# Varying a nanobody against a Pseudidiomarina plasmid stabilization protein

The target is a plasmid stabilization protein from Pseudidiomarina.

Target sequence: MIFWEMDALQDRFEFYRFIHAENPIAAERADVHLVKAIQRLEQFPELGVKRPDLPGRFLVIPSLSLTVLYTHELKEAVTTVYILRAWHEKRHYPPPFKQPSANS

Starting nanobody, numbered sequentially rather than by an antibody scheme: QVQLQESGGGLVQAGGSLRLSCAASGFTSSILVMGWYRQAPGKEREFVAAIDIYGRTMYADSVKGRFTISRDNAKNTVYLQMNSLKPEDTAVYYCAALDRDRGLKTRYWGQGTQVTVSS

Here is the predicted structure of the unmutated complex.
Amino acid sequence: MIFWEMDALQDRFEFYRFIHAENPIAAERADVHLVKAIQRLEQFPELGVKRPDLPGRFLVIPSLSLTVLYTHELKEAVTTVYILRAWHEKRHYPPPFKQPSANS
Amino acid sequence: QVQLQESGGGLVQAGGSLRLSCAASGFTSSILVMGWYRQAPGKEREFVAAIDIYGRTMYADSVKGRFTISRDNAKNTVYLQMNSLKPEDTAVYYCAALDRDRGLKTRYWGQGTQVTVSS
Repeated sequence: MIFWEMDALQDRFEFYRFIHAENPIAAERADVHLVKAIQRLEQFPELGVKRPDLPGRFLVIPSLSLTVLYTHELKEAVTTVYILRAWHEKRHYPPPFKQPSANS
Repeated sequence: QVQLQESGGGLVQAGGSLRLSCAASGFTSSILVMGWYRQAPGKEREFVAAIDIYGRTMYADSVKGRFTISRDNAKNTVYLQMNSLKPEDTAVYYCAALDRDRGLKTRYWGQGTQVTVSS
């Protein structure tokens, strides 16, 4: 399943608003594309590039010019993907973030 | 002292409706995002819905079209209207908020409210 951290939700809202200012239809399509790209991580949680200097992995979505920082865990045969941050590709590293709690 | 207080949970028949509320208090700045998460027995907590300060909404696929999130910024209160409820919606529902305090983002959780959907 997909767990959106609150910081990642704010990033997703800001991404939507950035596109919406010029093209509301494109903003809707881009958000759908982002969600679908992230949903693939449920089946393939290791699609993103592991970062030895950071917790988790980077999923690059070139068509959206976005990079996503995420972690994942397998517990009781269920993969949970934690979406930590999303940012524009011009930024070479994630914005500040807090690691997810293993027990919330 | 920041607090989130959920209300409106209970027992309902399948196909029924419930409205959850979450009142936020003790915040000194604007709440950027409010949302709902849920946790069923023996399962991990999952995202349900979120709404930003401007009223844009986002939903988990499992609830889209059945649940509606709304927000009253003047009262710092978020609502979850749950229609066409199914037994698989049975969970503890947690309110969450993202606040900005002096350039730092801080996350807060409520205590949870039980929703039980019987067949």

Nothing here is measured in a lab; every structure and every effect on binding is a computed prediction.

## 1. p.Val33Glu

Val33, in the binder's CDR1 loop, rests against target Met6, Gln10 and Phe13. With glutamate there, predicted binding is far weaker than for the reference, the best design so far and for now the starting sequence. No reliable bound structure emerges, probably because a charge is costly to bury between methionine and phenylalanine.

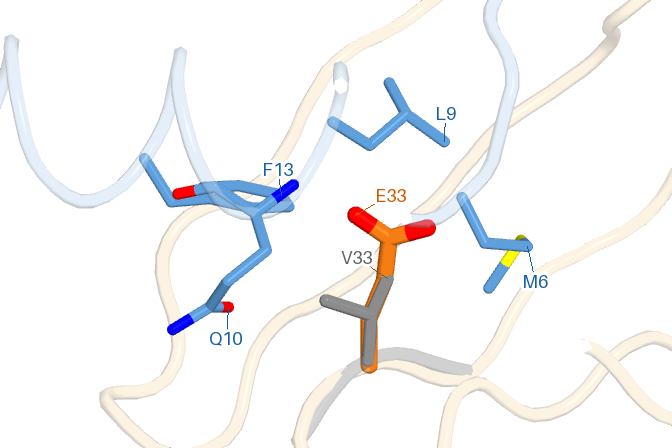
p.Val33Glu overlaid on the reference pose, with the old side chain gray, the new one orange, and target Met6, Leu9, Gln10 and Phe13 blue. Only one of the repeated predictions is pictured each time, with dashes for its possible hydrogen bonds; only those that persist from model to model count as bonds in the text.

## 2. p.Val33Glu/p.Asp52Asn

The same mutation is paired with one at CDR2's Asp52, which touches target Phe13 and forms a salt bridge with target Arg17. This mutant is expected to bind much more loosely than the reference, and its placement is uncertain. Removing one negative charge does not seem to offset Glu33, which is damaging enough alone.

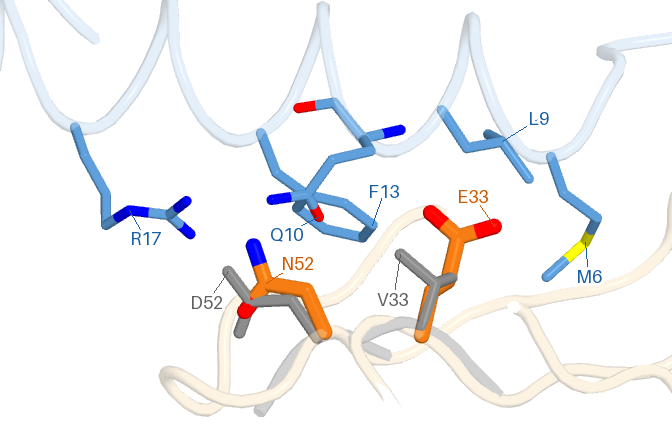
p.Val33Glu/p.Asp52Asn overlaid on the reference pose near target Met6, Phe13 and Arg17.

## 3. p.Arg56His/p.Leu98Phe

CDR2's Arg56 lies against target Phe13 and Tyr16, hydrogen-bonds to that tyrosine and forms salt bridges with target Glu28 and Asp31. CDR3's Leu98 touches target Met6 and Gln10. Predicted binding is sharply diminished, with no dependable pose. Histidine lacks arginine's reach and phenylalanine may crowd the target helix, but their effects cannot be separated.

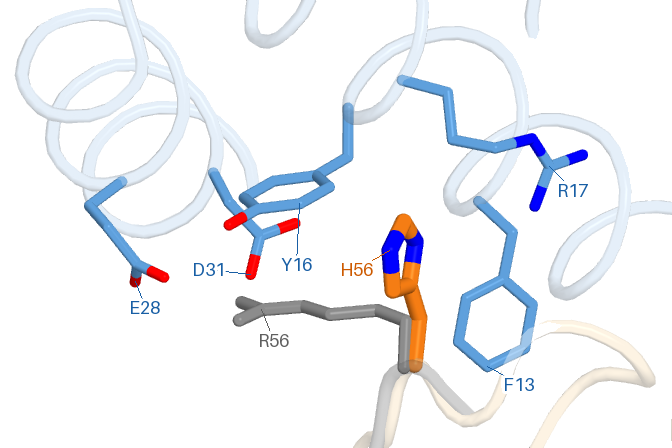
p.Arg56His overlaid on the reference pose near target Phe13, Tyr16, Glu28 and Asp31.

## 4. p.Thr57Met/p.Ala96Tyr

Thr57 in CDR2 only grazes target Phe13, while Ala96 in CDR3 sits against target Met6. Computed binding is far down on the reference, and the complex cannot be modelled with confidence. A tyrosine ring may not fit where a methyl group sits, though Met57 could contribute too.

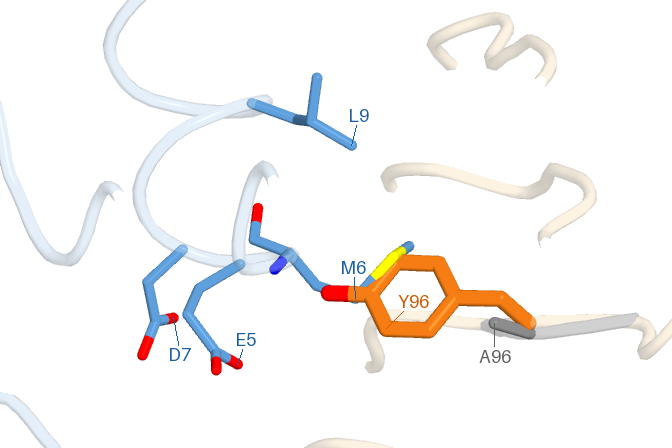
p.Ala96Tyr overlaid on the reference pose near target Glu5, Met6, Asp7 and Leu9.

## 5. p.Arg56Tyr/p.Met58Leu

The salt-bridging Arg56 changes along with its CDR2 neighbor Met58, which contacts target Arg12 and Phe13. The prediction is a probable wash, so the reference stays.

Tyr56 gives up arginine's polar bonds but lies against target Phe13, Tyr16, Arg17 and His20. Leu58 keeps methionine's partners, while binder Ala50 loses target Leu9. The ring's broader packing may balance the losses.

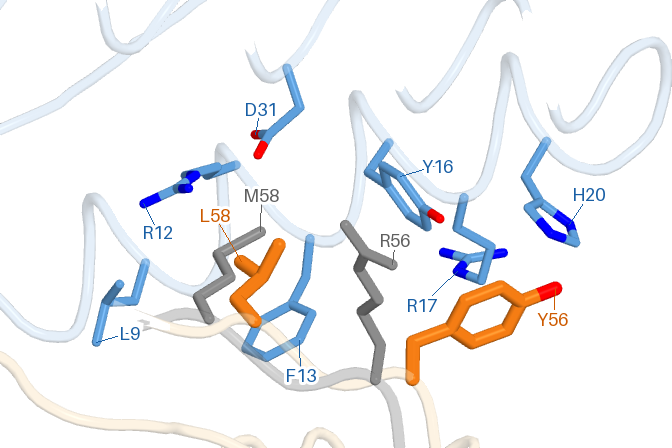
p.Arg56Tyr/p.Met58Leu with target Arg12, Phe13, Tyr16, Arg17 and His20.

## 6. p.Met58Arg

Now only Met58 changes, in its spot against target Arg12 and Phe13. Predicted binding strength is far below that of the reference. There is no trustworthy pose to inspect, but a positive charge plausibly sits badly beside the target's own arginine.

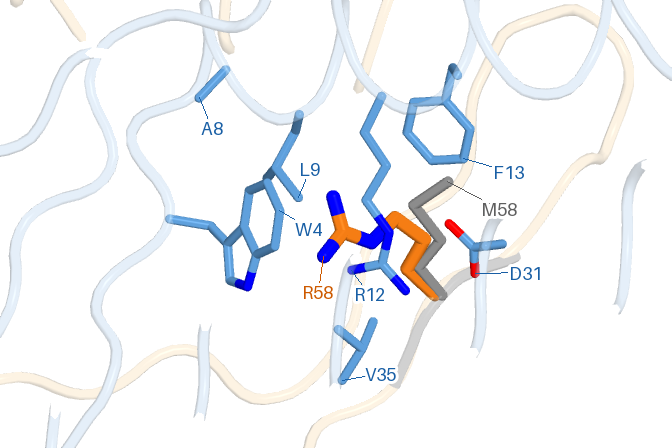
p.Met58Arg overlaid on the reference pose near target Leu9, Arg12, Phe13 and Asp31.

## 7. p.Leu32His/p.Ala97Ile

CDR1's Leu32 leans on target Gln10, and CDR3's Ala97 just brushes target Met6. The model suggests a much looser binder, with no settled position on the target. Either the more polar histidine or the bulkier, branched isoleucine could disturb how these loops sit.

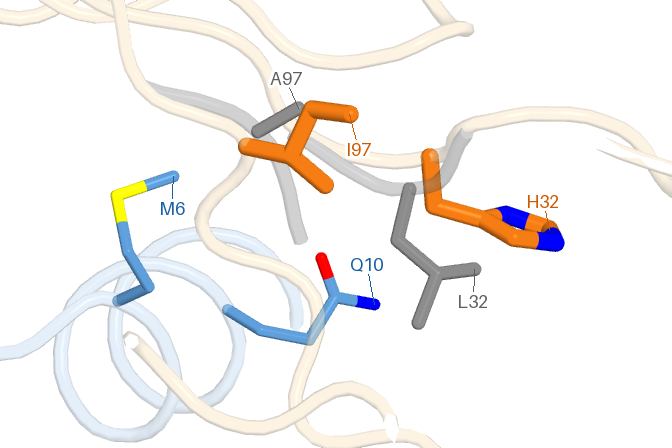
p.Leu32His/p.Ala97Ile overlaid on the reference pose near target Met6 and Gln10.

## 8. p.Arg107Ser

Arg107 in CDR3 forms a salt bridge with target Glu5 and touches target Met6. Serine enhances predicted binding, and this mutant becomes the reference.

Ser107 keeps the Met6 contact without the salt bridge. In the binder's framework, Lys43 now reaches target Met1, Glu44 meets target Thr80, and Phe47 makes a backbone-to-backbone hydrogen bond with target Ile2. A smaller side chain may let the framework settle against the target's strands.

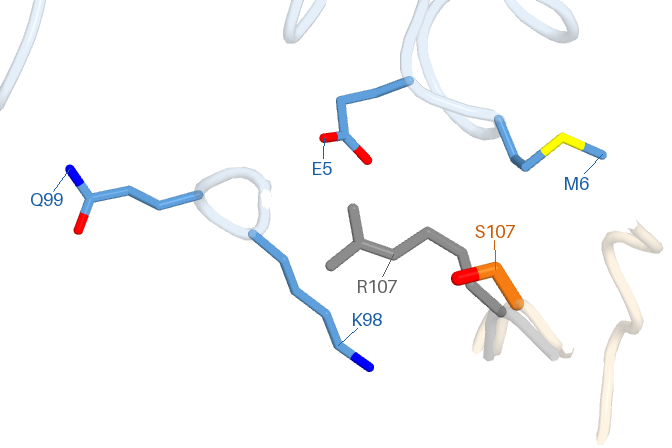
p.Arg107Ser with target Glu5, Met6, Lys98 and Gln99.

## 9. p.Ile51Tyr/p.Thr57Asp

Ile51 and Thr57, both in CDR2, make only glancing contact with target Phe13. Modelled binding falls steeply against the reference, and no convincing pose is found. Such light contacts do not explain the drop; the mutations may distort the loop itself.

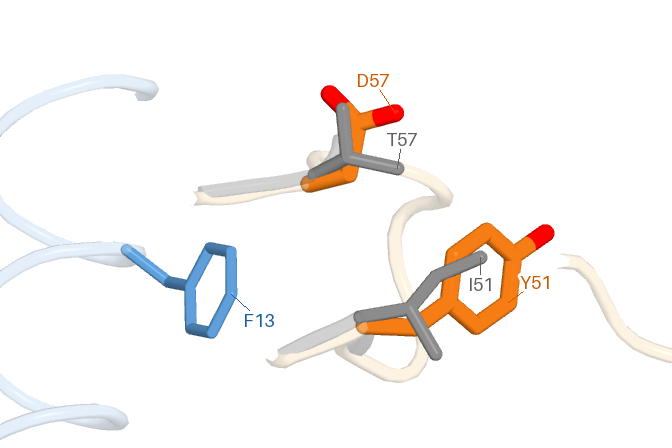
p.Ile51Tyr/p.Thr57Asp overlaid on the reference pose near target Phe13.

## 10. p.Arg56Asn/p.Thr106Ser

In the current reference, Arg56 contacts target Phe13 and Tyr16, hydrogen-bonds to the latter and pairs with target Glu28. CDR3's Thr106 has no steady partner. The prediction is a probable improvement, and both mutations join Ser107 in the reference.

Asn56 retains both aromatic contacts without the polar bonds, and Ser106 skims target Lys98. The framework contacts gained in mutant 8 disappear. The contacts therefore leave the gain unexplained, and neither mutation can be credited alone.

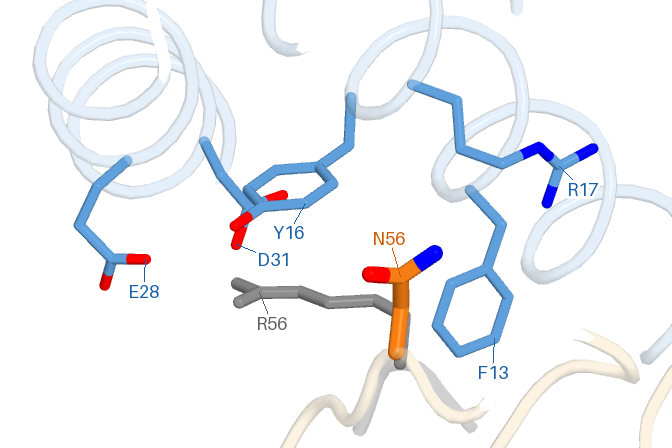
p.Arg56Asn with target Phe13, Tyr16, Glu28 and Asp31.

## 11. p.Met58Leu

Met58 now touches target Arg12, Phe13 and Tyr16. With leucine, computed binding strength is lower than for the reference. Leu58 misses target Tyr16, and binder Ala50 again loses target Leu9, so the branched side chain seems a poorer fit than flexible methionine. In mutant 5, Tyr56 may have masked this cost.

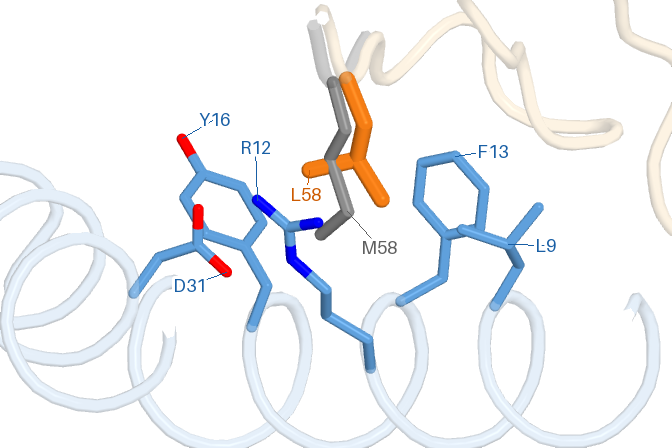
p.Met58Leu with target Leu9, Arg12, Phe13 and Tyr16.

## 12. p.Asn56Tyr/p.Met58Arg

Asn56 and Met58 share target Phe13 and Tyr16, and Met58 also touches target Arg12. This binder is predicted to be far looser than the reference.

Tyr56 adds a contact with target Arg17. Arg58 forms salt bridges with target Glu28 and Asp31, but sits close to the target's positive Arg12. Binder Glu44 loses its bridge to target Lys75, and binder Ala50 loses target Leu9. Given mutant 6, Arg58 is the likelier cause.

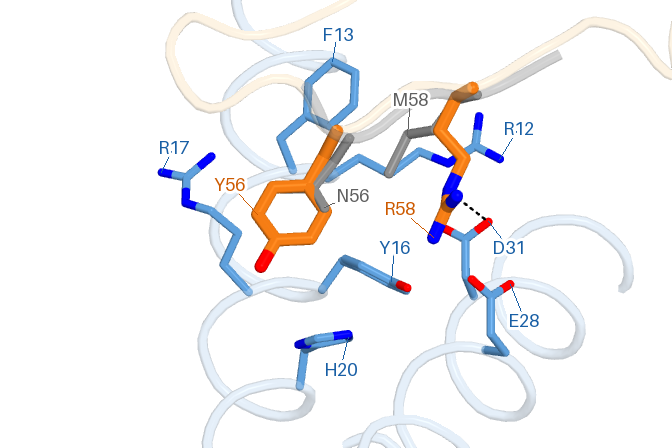
p.Asn56Tyr/p.Met58Arg with target Arg12, Phe13, Tyr16, Glu28 and Asp31.

## 13. p.Val33Leu/p.Ser107Gln

Val33 nestles among target Met6, Gln10 and Phe13, and Ser107 touches the same methionine. Enlarging both diminishes predicted binding.

Leu33 trades target Gln10 for Leu9, while Gln107 stays on target Met6. Binder Leu32 and Ala50 lose target Gln10 and Leu9, respectively. Leucine may nudge the helix away from them, although glutamine could share the cost.

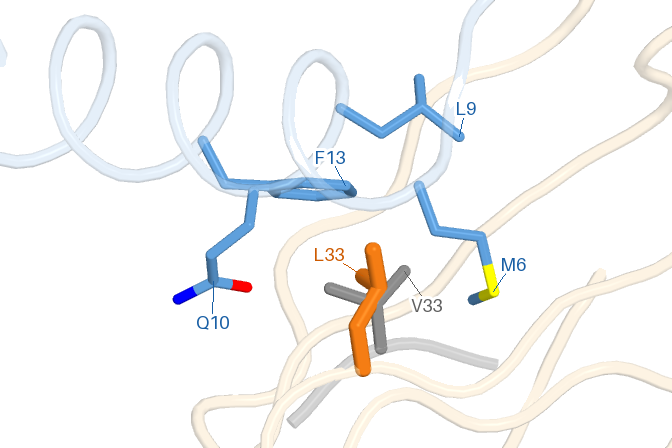
p.Val33Leu with target Met6, Leu9, Gln10 and Phe13.

## 14. p.Tyr54Pro

Tyr54 in CDR2 lies against target Arg17. With proline, predicted binding is about flat, and the reference keeps its tyrosine. Pro54 hardly reaches the arginine, which suggests that this contact adds little and that the loop tolerates proline's rigid backbone here.

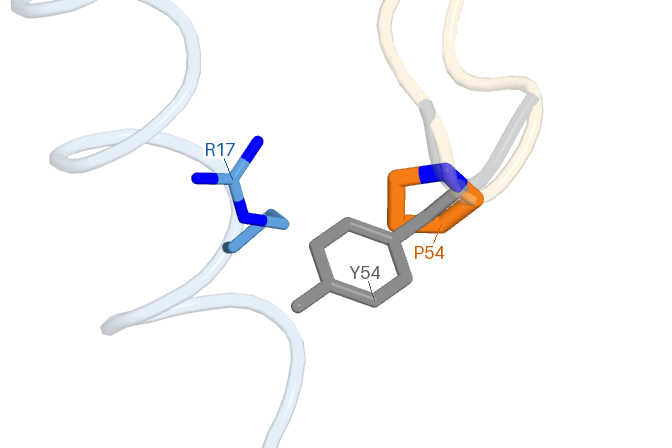
p.Tyr54Pro with target Arg17.

## 15. p.Met58Glu/p.Leu98Val

Met58 covers target Arg12, Phe13 and Tyr16, while Leu98 meets target Met6 and Gln10. The model points to a severe impairment and offers no reliable complex. Glutamate may bury a charge against aromatic rings, and valine may be too short to replace leucine's packing. Either could be responsible.

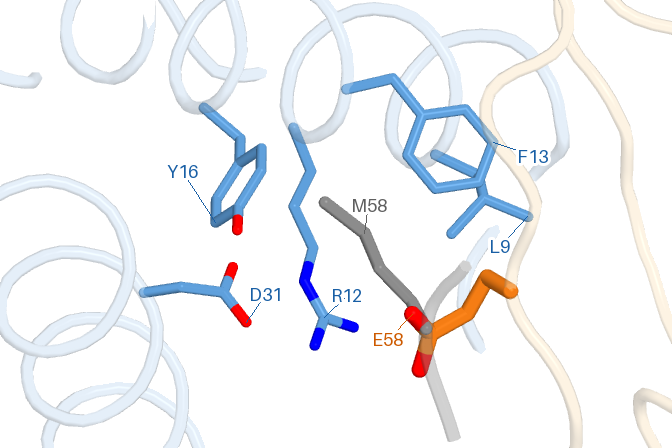
p.Met58Glu overlaid on the reference pose near target Arg12, Phe13, Tyr16 and Asp31.

## 16. p.Asp99Ser/p.Ser107Thr

In CDR3, Asp99 has no lasting target contact, and Ser107 touches target Met6. Predicted binding strength is higher than for the reference, so both mutations are carried forward.

Ser99 also lacks a steady partner, and Thr107 stays on target Met6. However, binder Lys105 gains a salt bridge with target Asp7 and a hydrogen bond to target Gln10, while binder Trp109 loses target Phe3. Removing Asp99's charge may free the lysine, though threonine's share is unknown.

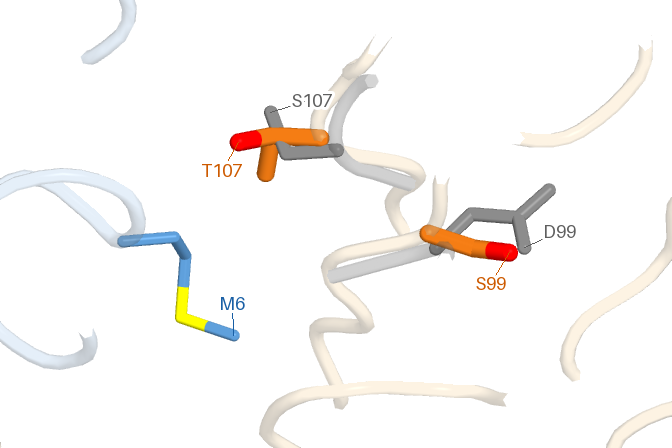
p.Asp99Ser/p.Ser107Thr with target Met6.

## 17. p.Leu98Asn/p.Lys105Arg

Leu98 now contacts target Met6, Asp7 and Gln10. Lys105, also in CDR3, bonds to target Asp7 and Gln10 and makes a backbone hydrogen bond with target Lys98. The mutant is expected to bind more loosely than the reference.

Asn98 keeps target Met6 and hydrogen-bonds to Asp7 and Gln10. Arg105 still touches those two, but its salt bridge moves to target Asp11, and binder Ala50 loses target Leu9. The new polar bonds may not repay the loss of leucine's nonpolar surface or lysine's pairing.

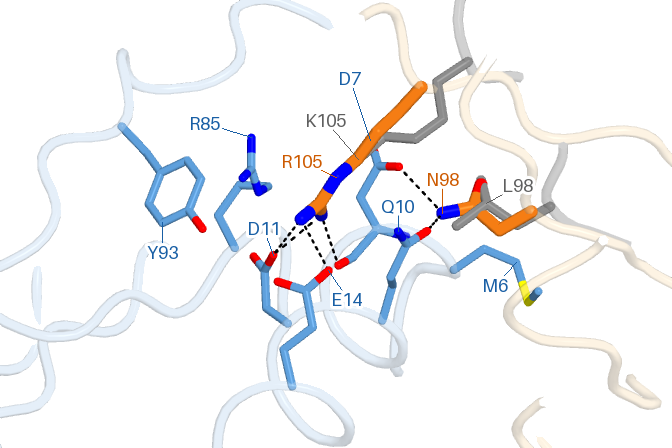
p.Leu98Asn/p.Lys105Arg with target Met6, Asp7, Gln10 and Asp11.

## 18. p.Ala96Glu

Ala96 presents a small nonpolar side chain to target Met6. Glutamate greatly diminishes predicted binding. Glu96 still touches the methionine, but binder Ala50 loses target Leu9, and binder Lys105 and Ser106 lose their hydrogen bonds to target Gln10 and Lys98. Extra bulk and charge here probably unseat CDR3.

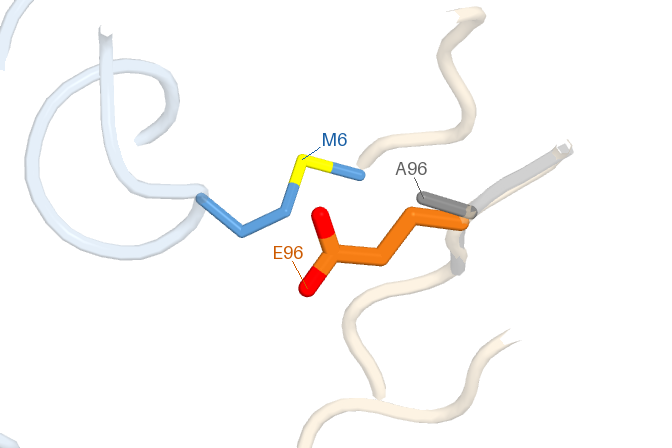
p.Ala96Glu with target Met6.

## What this target wants from a binder

The best design overall is mutant 16, which differs from the start by p.Arg56Asn/p.Asp99Ser/p.Thr106Ser/p.Arg107Thr. It is predicted to bind far better than the start, with a confidently modelled interface.

Final sequence: QVQLQESGGGLVQAGGSLRLSCAASGFTSSILVMGWYRQAPGKEREFVAAIDIYGNTMYADSVKGRFTISRDNAKNTVYLQMNSLKPEDTAVYYCAALSRDRGLKSTYWGQGTQVTVSS

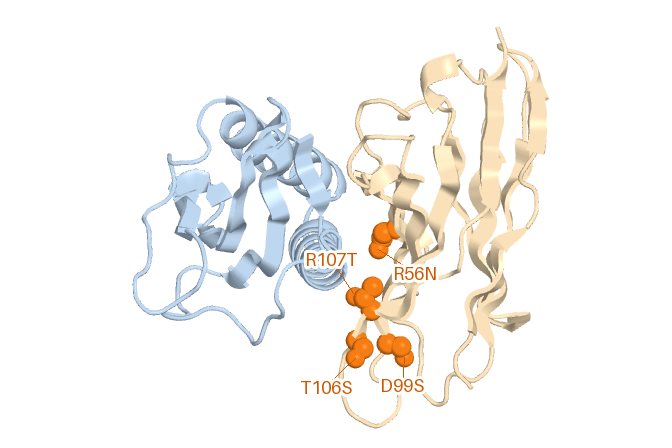
The whole final complex, with the target pale blue, the binder pale orange and side chains that differ from the start as orange spheres.

The predictions favor a close-fitting nonpolar surface along the target helix that carries Met6, Leu9, Gln10 and Phe13. On the binder, that means compact Val33, small Ala50 and Ala96, flexible Met58, and leucines at 32 and 98. Framework Tyr37, Arg45 and Phe47 meet the target strand at Phe3 and Trp4, though no mutant tests them.

Around that core, the predictions favor modest, neutral polar side chains at binder positions 56, 99, 106 and 107, with Lys105 reaching target Asp7 and Gln10. Among these, only the exchange of arginine for serine at 107 is shown to help on its own.

The changes to avoid, on these predictions, are a charge at binder position 33, 58 or 96, and probably extra bulk at 33 or 96. Salt bridges alone are a poor guide: two improved mutants give one up, while a much weaker one gains new ones.